# Fitting a nanobody around a helical arginine

An arginine stands on a helix of our target, an isochorismatase-like domain-containing protein from Pseudomonadota. Its side chain offers a binder two things: a positive tip to pair with and a long stem to lean against.

The target sequence: MIRGLEPGRKPALLISECQRGVIERGMTDFPGLADQVEERGMVPRIAALAQQFRAKGHPVIHLHVAHRPDYADLPKTSLIVARSIKNQRMRLGTAEADAVAALAPQASDILHSRTFSLLAFNGTDLDAMLRHRGIQTLVLAGVSTNIAINGLAVCGSDLGYQVVVAEDCTAGASAETHRFMVSNALPLYSTVTDSSAIMAQIEGA

The starting nanobody (VHH): QVQLVETGGGLVQPGGSLRLSCTASGFTFSKEDMTWYRQAPGKQRELVAVIFRNPDQTNYTDSVRGRFTISRDNTKNMVYLQMNSLKPEDTAVYYCNVLGRKSWGQGTQVTVSS

Predicted starting complex, target first:
């Protein structure tokens, strides 16, 4: 029994930033992250998890970043922001902002696109949308373990959601970064498990 | 040394069936998630199917869903791909692999033509 996925709980799968400009080798600014995504088999595992969520009638929500072309709403306070502006990354309407093909949103999925922020809750309607749908549990997949995934877990926990991290469906820029987060940080405010266990729990529900 | 040997390819008419086999050695087979990929001439290698270490958990690319079935036999260290209702667009070299592994075997050629 996975805490947060008990019978009667209403989960949603949140797939963080599985976009071509973030994780696709040859297009990403983060080749170490793309290497980890491939080595961990992350994308096929997310695809399987998403298919089962859809089959059980649970929401699949894609959390995407697609910046304004002028970057007018980006706070110039961090290295990640400065790098994105300098290299003109992830602009709305570009191929970089598209989902990777294997995780293209399906008709029943929700595409939640934001123009900025490392944290999808910040300055968006994500929390309101989840509340309106009666969602009680956030199942987290995607990238990166130490940035967006961690932010979603901390913020989601503080907002009163149960948070479940599918760790084999997440990746950081290095194996060490990922292992540190799943062993030392994420367990403090979420349930850390794997996609196989989640799929078995959802199937039996 | 991980070794994966694909067999069972051949020439078949549209609508026909083939069963591909993959013999695995050099690793703890029952603890790994296994895949079939395919590569058509001039195209990138694409995932076809995955079977997890829990063999009840599988997934397929949309173009083969309902026609192809992946399975595994942990006692024989084998992965299978049953391919039914074959179409000319299924023509490719088929490869099995451990999910996430970057090295590839020779594969097995499947040709679907009238």
């Amino acid at each position: 029994m996975i805490r947060g996925l008990e019978p009667g709980r209403k989960p949603a799968l949140l797939i963080s930033e599985c976009q071509r400009g973030v994780i696709e080798r040859g297009m990403t600014d983060f080749p170490g992250l793309a290497d980890q995504v491939e080595e961990r088999g992350m994308v096929p595992r997310i695809a399987a998890l998403a298919q089962q969520f859809r089959a059980k009638g649970h929401p699949v929500i894609h959390l995407h970043v697609a910046h304004r072309p002028d970057y007018a709403d980006l706070p110039k306070t961090s290295l990640i922001v400065a790098r994105s502006i300098k290299n003109q990354r992830m602009r709305l309407g570009t191929a970089e902002a598209d989902a990777v093909a294997a995780l293209a949103p399906q008709a029943s999925d929700i595409l939640h696109s934001r123009t900025f922020s490392l944290l999808a809750f910040n300055g968006t309607d994500l929390d309101a949308m989840l509340r309106h749908r009666g969602i009680q549990t956030l199942v987290l997949a995607g990238v990166s373990t130490n940035i967006a995934i961690n932010g979603l877990a901390v913020c989601g926990s503080d907002l009163g959601y149960q948070v479940v991290v599918a760790e084999d469906c997440t990746a950081g820029a290095s194996a060490e970064t990922h292992r540190f987060m799943v062993s030392n940080a994420l367990p403090l405010y979420s349930t850390v498990t794997d996609s196989s266990a989640i799929m078995a729990q959802i199937e039996g529900a | 040394q991980v070794q994966l040997v694909e067999t069972g390819g051949g020439l078949v008419q549209p609508g026909g069936s083939l069963r591909l086999s993959c013999t695995a050695s050099g690793f703890t087979f029952s603890k790994e998630d296994m895949t079939w990929y395919r590569q058509a001439p001039g195209k990138q290698r694409e995932l076809v199917a995955v079977i997890f270490r829990n063999p009840d958990q599988t997934n397929y690319t949309d173009s083969v869903r309902g026609r192809f079935t992946i399975s595994r036999d942990n006692t024989k260290n084998m992965v299978y791909l049953q391919m039914n209702s074959l179409k000319p667009e299924d023509t490719a070299v088929y490869y099995c692999n451990v999910l996430g592994r970057k090295s590839w075997g020779q594969g097995t050629q499947v040709t679907v033509s009238s």

Residues are numbered sequentially along each chain, without an antibody numbering scheme. All structures and outcomes here are computed predictions, not laboratory measurements.

That arginine is Arg45. At the start, the binder's Asp33 in CDR1 forms a salt bridge with it, while Phe52 in CDR2 and Leu99 in CDR3 rest against it. A script chooses the substitutions, and each candidate is compared with the baseline, the best design so far.

## D56S/R101K

What happens with serine at CDR2 position 56 and lysine at CDR3 position 101? The candidate outperforms the start in silico by a wide margin and becomes the baseline.

Neither position holds a steady contact before or after. Next door, however, the binder's Lys102 gains a salt bridge to the target's Glu38. The benefit may be indirect and cannot be assigned to either substitution alone.

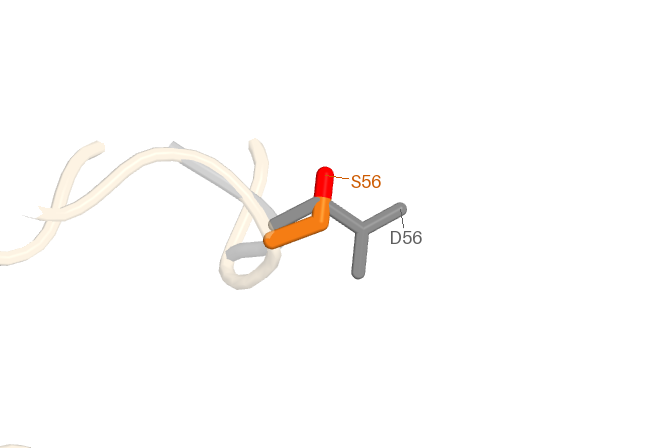
D56S has no target residue near enough to draw; in close-ups, old side chains are gray, new ones orange and target residues blue. Throughout, dashed lines are the polar contacts of just the one model drawn; the discussion ignores those that don't recur across predictions.

## L99Y

How does tyrosine fare at CDR3 position 99? It is expected to hurt badly, so leucine stays.

Leu99 nestles against the target's Gly41, Pro44 and Arg45. With tyrosine, the nanobody cannot be placed reliably. A long, rigid ring with a polar tip is probably a poor fit so close to the target's backbone.

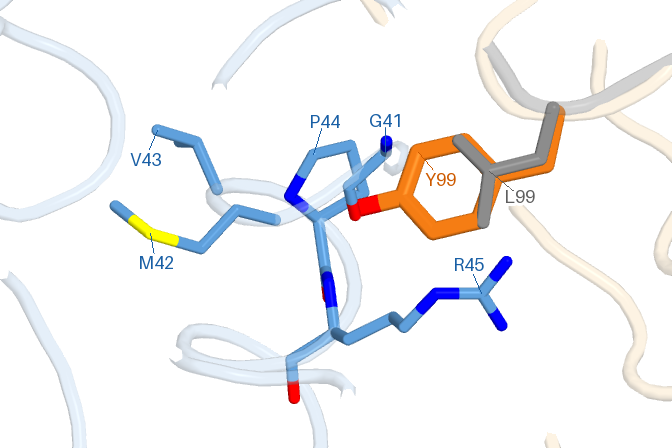
L99Y, laid onto the earlier pose, with target residues Gly41, Pro44 and Arg45.

## F52M/R53K

What about methionine and lysine side by side in CDR2? The pair underperforms heavily in silico and is dropped.

Phe52 lies across the target's Arg45, Ala48 and Met199, while the binder's Arg53 has no stable partner in this baseline. The candidate's placement is uncertain. Losing the flat ring is the likelier cause, though the substitutions are not separated here.

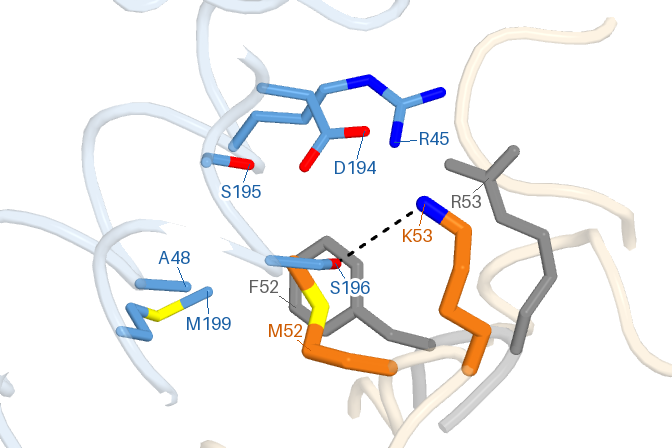
F52M/R53K with target residues including Arg45, Ala48 and Met199.

## D33F/G100S

And phenylalanine at CDR1 position 33, with serine at CDR3 position 100? These are expected to hurt severely, and the baseline stands.

Phenylalanine cannot reproduce Asp33's salt bridge to the target's Arg45. Serine adds a side chain where Gly100 only grazes the target's Glu38, Glu39 and Gly41. No dependable complex emerges, and either change could be responsible.

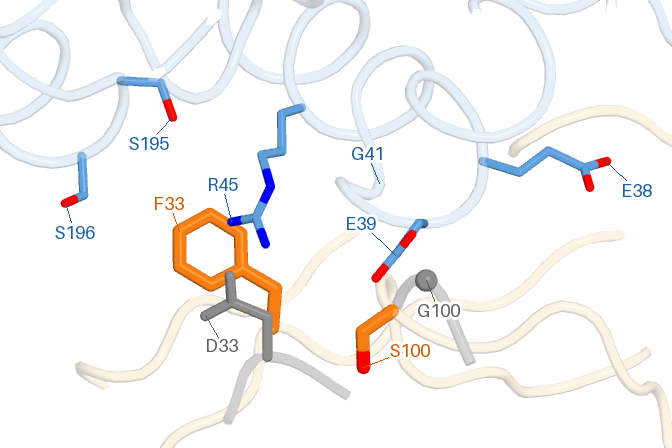
D33F/G100S with target residues including Glu38, Glu39, Gly41 and Arg45.

## F52I

What does isoleucine do at CDR2 position 52? It falls far short in silico, and phenylalanine is kept.

This single substitution is enough to leave the binding pose in doubt. Isoleucine is hydrophobic too, which suggests that shape matters: a broad ring can span the target's Arg45, Ala48 and Met199, whereas a short, branched side chain probably cannot.

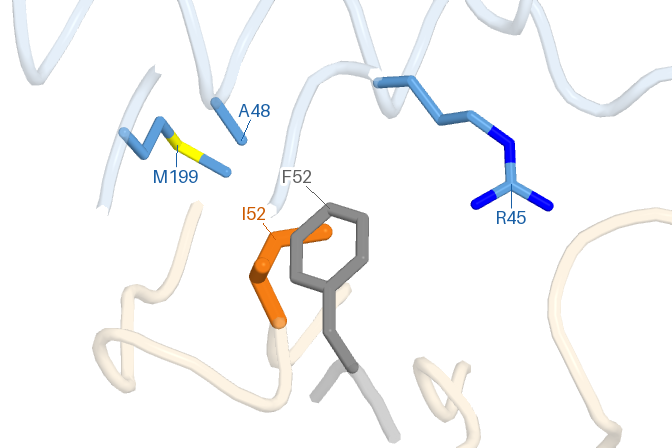
F52I with target residues Arg45, Ala48 and Met199.

## R53K/K102R

What if CDR2 position 53 and CDR3 position 102 trade basic residues? The candidate outperforms the baseline in silico and replaces it.

Like the lysine before it, Arg102 lies against the target's Glu38 and forms a salt bridge with it, close to the target's positive Arg25. Lys53 now sits near another like charge, the target's Arg45. These contacts do not explain the gain. Still, lysine is tolerated at 53 here, adding to the suspicion that Met52 caused the F52M/R53K result.

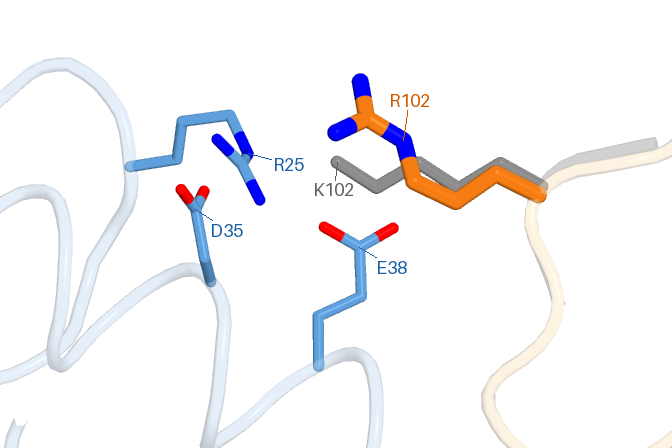
K102R with target residues Arg25, Asp35 and Glu38.

## L99I

Does it matter which isomer occupies CDR3 position 99? Isoleucine is expected to help, and it joins the baseline.

It meets the same target residues as leucine: Gly41, Pro44 and Arg45. Elsewhere, framework Asp62 gains a hydrogen bond to the target's Gln106, and the binder's Lys53 no longer sits near Arg45. Branching closer to the backbone may seat the nanobody a little differently.

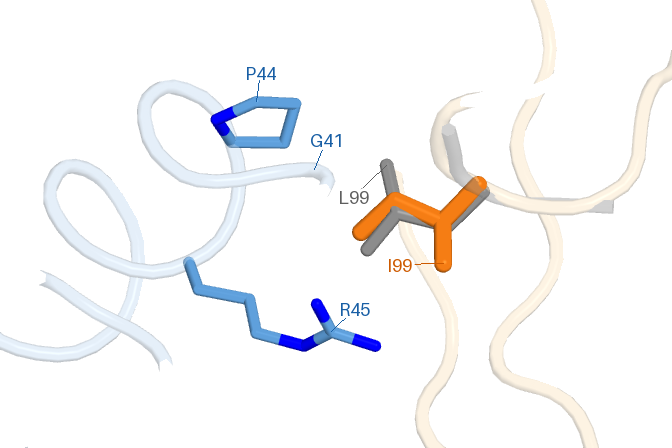
L99I with target residues Gly41, Pro44 and Arg45.

## D33E/N59D

How do glutamate at CDR1 position 33 and aspartate at CDR2 position 59 fare? Together they underperform by a long way in silico and are discarded.

In the baseline, Asp33 pairs with the target's Arg45, while Asn59 hydrogen-bonds to the backbone of the target's Ala47 and touches Ala48. The candidate has no trustworthy pose. Glutamate keeps the charge but may overreach, and aspartate lacks asparagine's hydrogen-bond donor, so both are suspects.

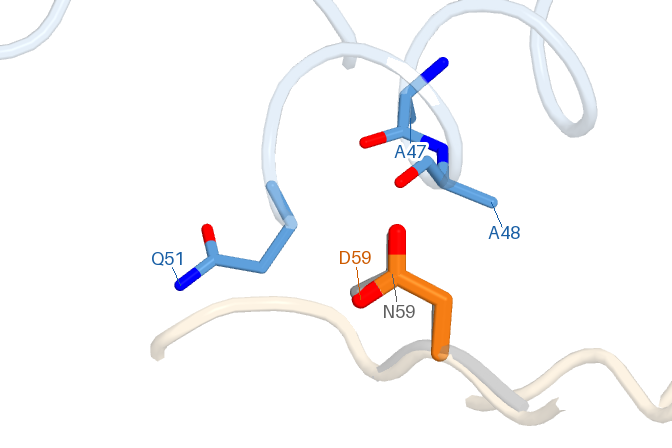
N59D, laid onto the earlier pose, with target residues Ala47, Ala48 and Gln51.

## V50F

What comes of phenylalanine at CDR2 position 50? It is expected to hurt considerably, so valine remains.

Val50 only brushes the target's Pro44, whereas Phe50 reaches Arg45 and Ala48. But the binder's Phe52 and Ile99 both lose contact with Arg45, and Phe52 picks up the target's Ser196. The new ring seems to displace neighbours that already fit well.

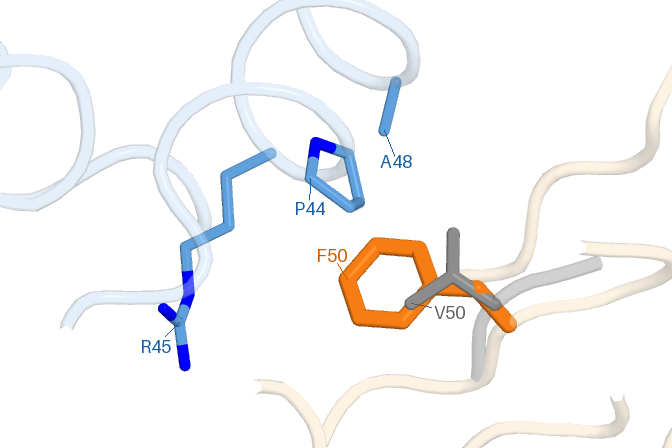
V50F with target residues Pro44, Arg45 and Ala48.

## N59E/I99L

What about glutamate at CDR2 position 59, with leucine back at CDR3 position 99? The candidate trails far behind in silico and is set aside.

The predicted complex becomes unreliable. Leucine met the target's Gly41, Pro44 and Arg45 in earlier baselines, so reverting probably explains only part of the loss. Glutamate is more suspect: like aspartate, it cannot donate a side-chain hydrogen bond to the backbone of the target's Ala47.

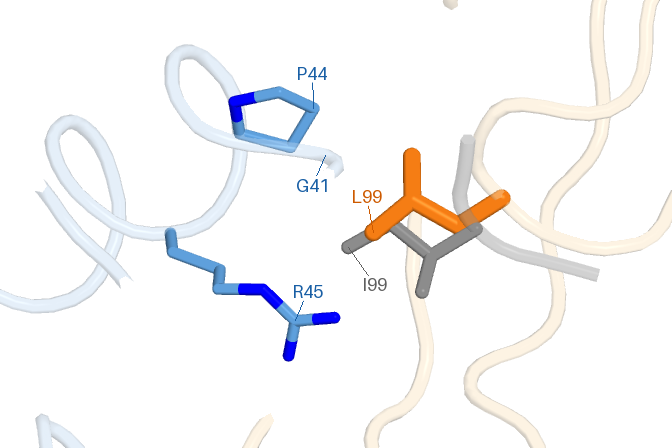
I99L with target residues Gly41, Pro44 and Arg45.

## Q57N/N59W

What follows from asparagine at 57 and tryptophan at 59, both in CDR2? A steep loss is expected, and neither is kept.

Gln57 hydrogen-bonds to the side chain and backbone of the target's Ser196 and leans on Met199. Asparagine may be too short to do the same, while tryptophan may crowd Asn59's spot beside the target's Ala47 and Ala48. With no credible pose, these remain inferences.

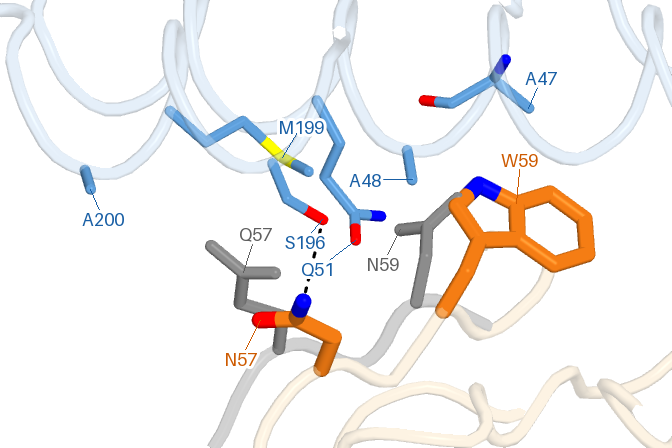
Q57N/N59W with target residues including Ala47, Ala48, Ser196 and Met199.

## Q57F/G100D

How about phenylalanine at CDR2 position 57 and aspartate at CDR3 position 100? The combination underperforms sharply in silico, leaving the baseline unchanged.

Some new contacts look attractive. Phe57 touches the target's Met199, Ala200 and Glu203, while the binder's Asp100 and Lys101 form salt bridges with the target's Arg45 and Glu38, respectively. But the hydrogen bonds to Ser196 vanish, and the binder's Asp62, Arg65 and Ile99 lose the target's Gln106, Gln51 and Gly41. The gains apparently cannot pay for that disruption.

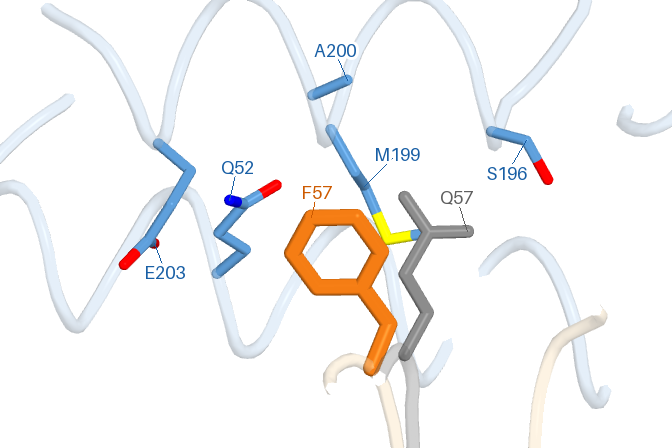
Q57F with target residues including Ser196, Met199, Ala200 and Glu203.

## I99V/G100L

What if CDR3 carries valine at 99 and leucine at 100? This is expected to hurt greatly, and the baseline holds.

The nanobody's position is no longer well defined. Valine may underfill the space against the target's Gly41, Pro44 and Arg45, while leucine adds bulk where glycine skims Glu38 and Glu39. Their effects cannot be separated.

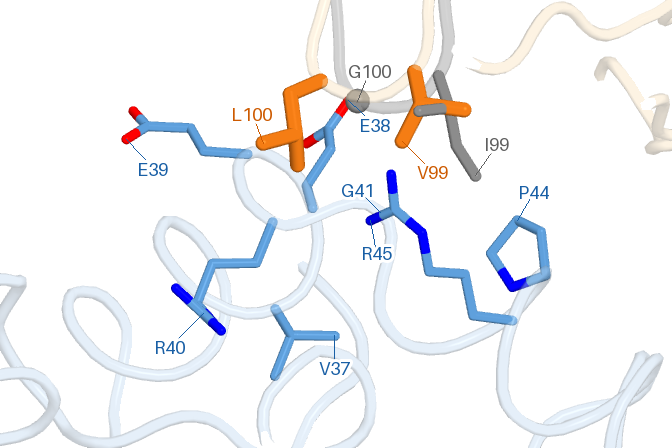
I99V/G100L, laid onto the earlier pose, with target residues including Glu38, Glu39, Gly41, Pro44 and Arg45.

## G100H

What does histidine alone do at CDR3 position 100? It underperforms drastically in silico, so glycine is retained.

Gly100's contact with the target's Glu38, Glu39 and Gly41 is faint, yet replacing it leaves no convincing pose. Candidates containing serine, aspartate or leucine here also fall far behind. The loop may need glycine's small size or its backbone freedom.

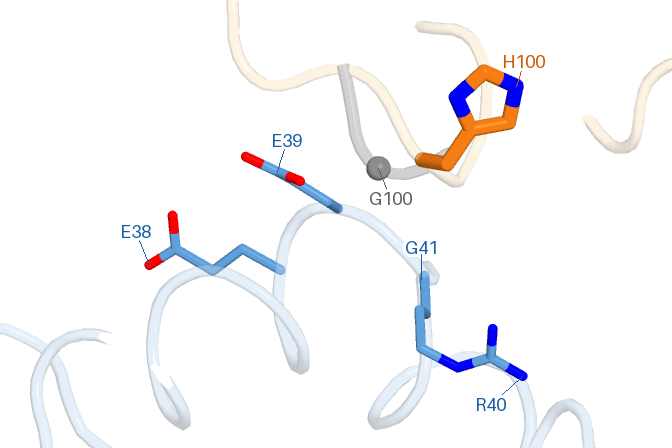
G100H with target residues Glu38, Glu39, Arg40 and Gly41.

## Q57I/R102K

And isoleucine at CDR2 position 57, with lysine back at CDR3 position 102? They are expected to hurt substantially and are not carried forward.

Ile57 still touches the target's Ser196 and Met199, but its side chain cannot hydrogen-bond. Lys102 keeps the salt bridge to the target's Glu38 while losing the close packing there. Since lysine served in earlier baselines, the missing Ser196 bonds seem the stronger explanation.

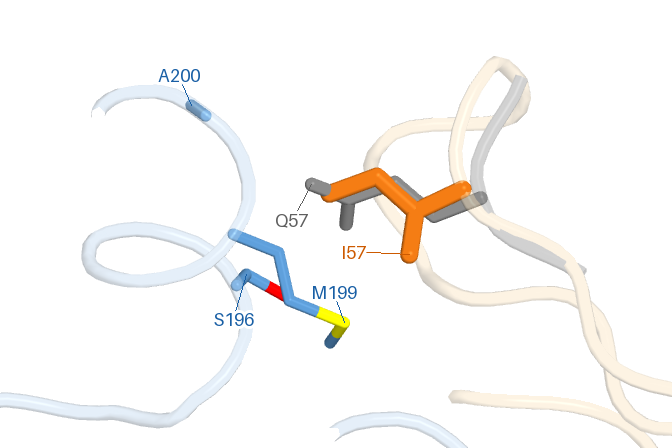
Q57I with target residues Ser196, Met199 and Ala200.

## What this target wants

The best design carries R53K/D56S/L99I/R101K/K102R. It far outperforms the start in silico, with a confidently predicted interface.

Its sequence: QVQLVETGGGLVQPGGSLRLSCTASGFTFSKEDMTWYRQAPGKQRELVAVIFKNPSQTNYTDSVRGRFTISRDNTKNMVYLQMNSLKPEDTAVYYCNVIGKRSWGQGTQVTVSS

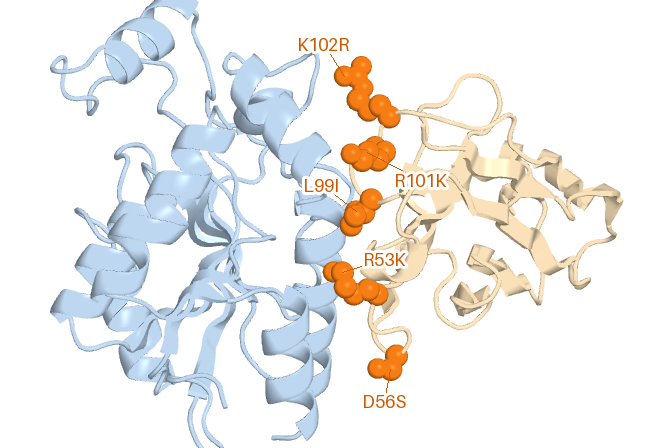
The final complex, with the target pale blue, the binder pale orange and side chains that differ from the start as orange spheres.

The predictions favor a binder that surrounds the target's Arg45 with a short acid at 33, an aromatic ring at 52 and a compact hydrophobic residue at 99, where isoleucine does best among those tried.

Further out, they favor amides: the binder's Gln57 for the target's Ser196, and Asn59 for the backbone of Ala47. A positive residue at 102, arginine in the best design, pairs with the target's Glu38. Framework residues Leu47, Asp62 and Arg65 complete the interface at the target's Pro44, Gln106 and Gln51, although none is varied here.

The predictions argue against large rings at binder positions 50 and 99, losing the ring at 52, and replacing Gly100. Acids at 59 and hydrophobic residues at 57 also look unfavorable, though that evidence comes only from paired substitutions. On this surface, a new contact appears to be worth little if it unseats the existing ones.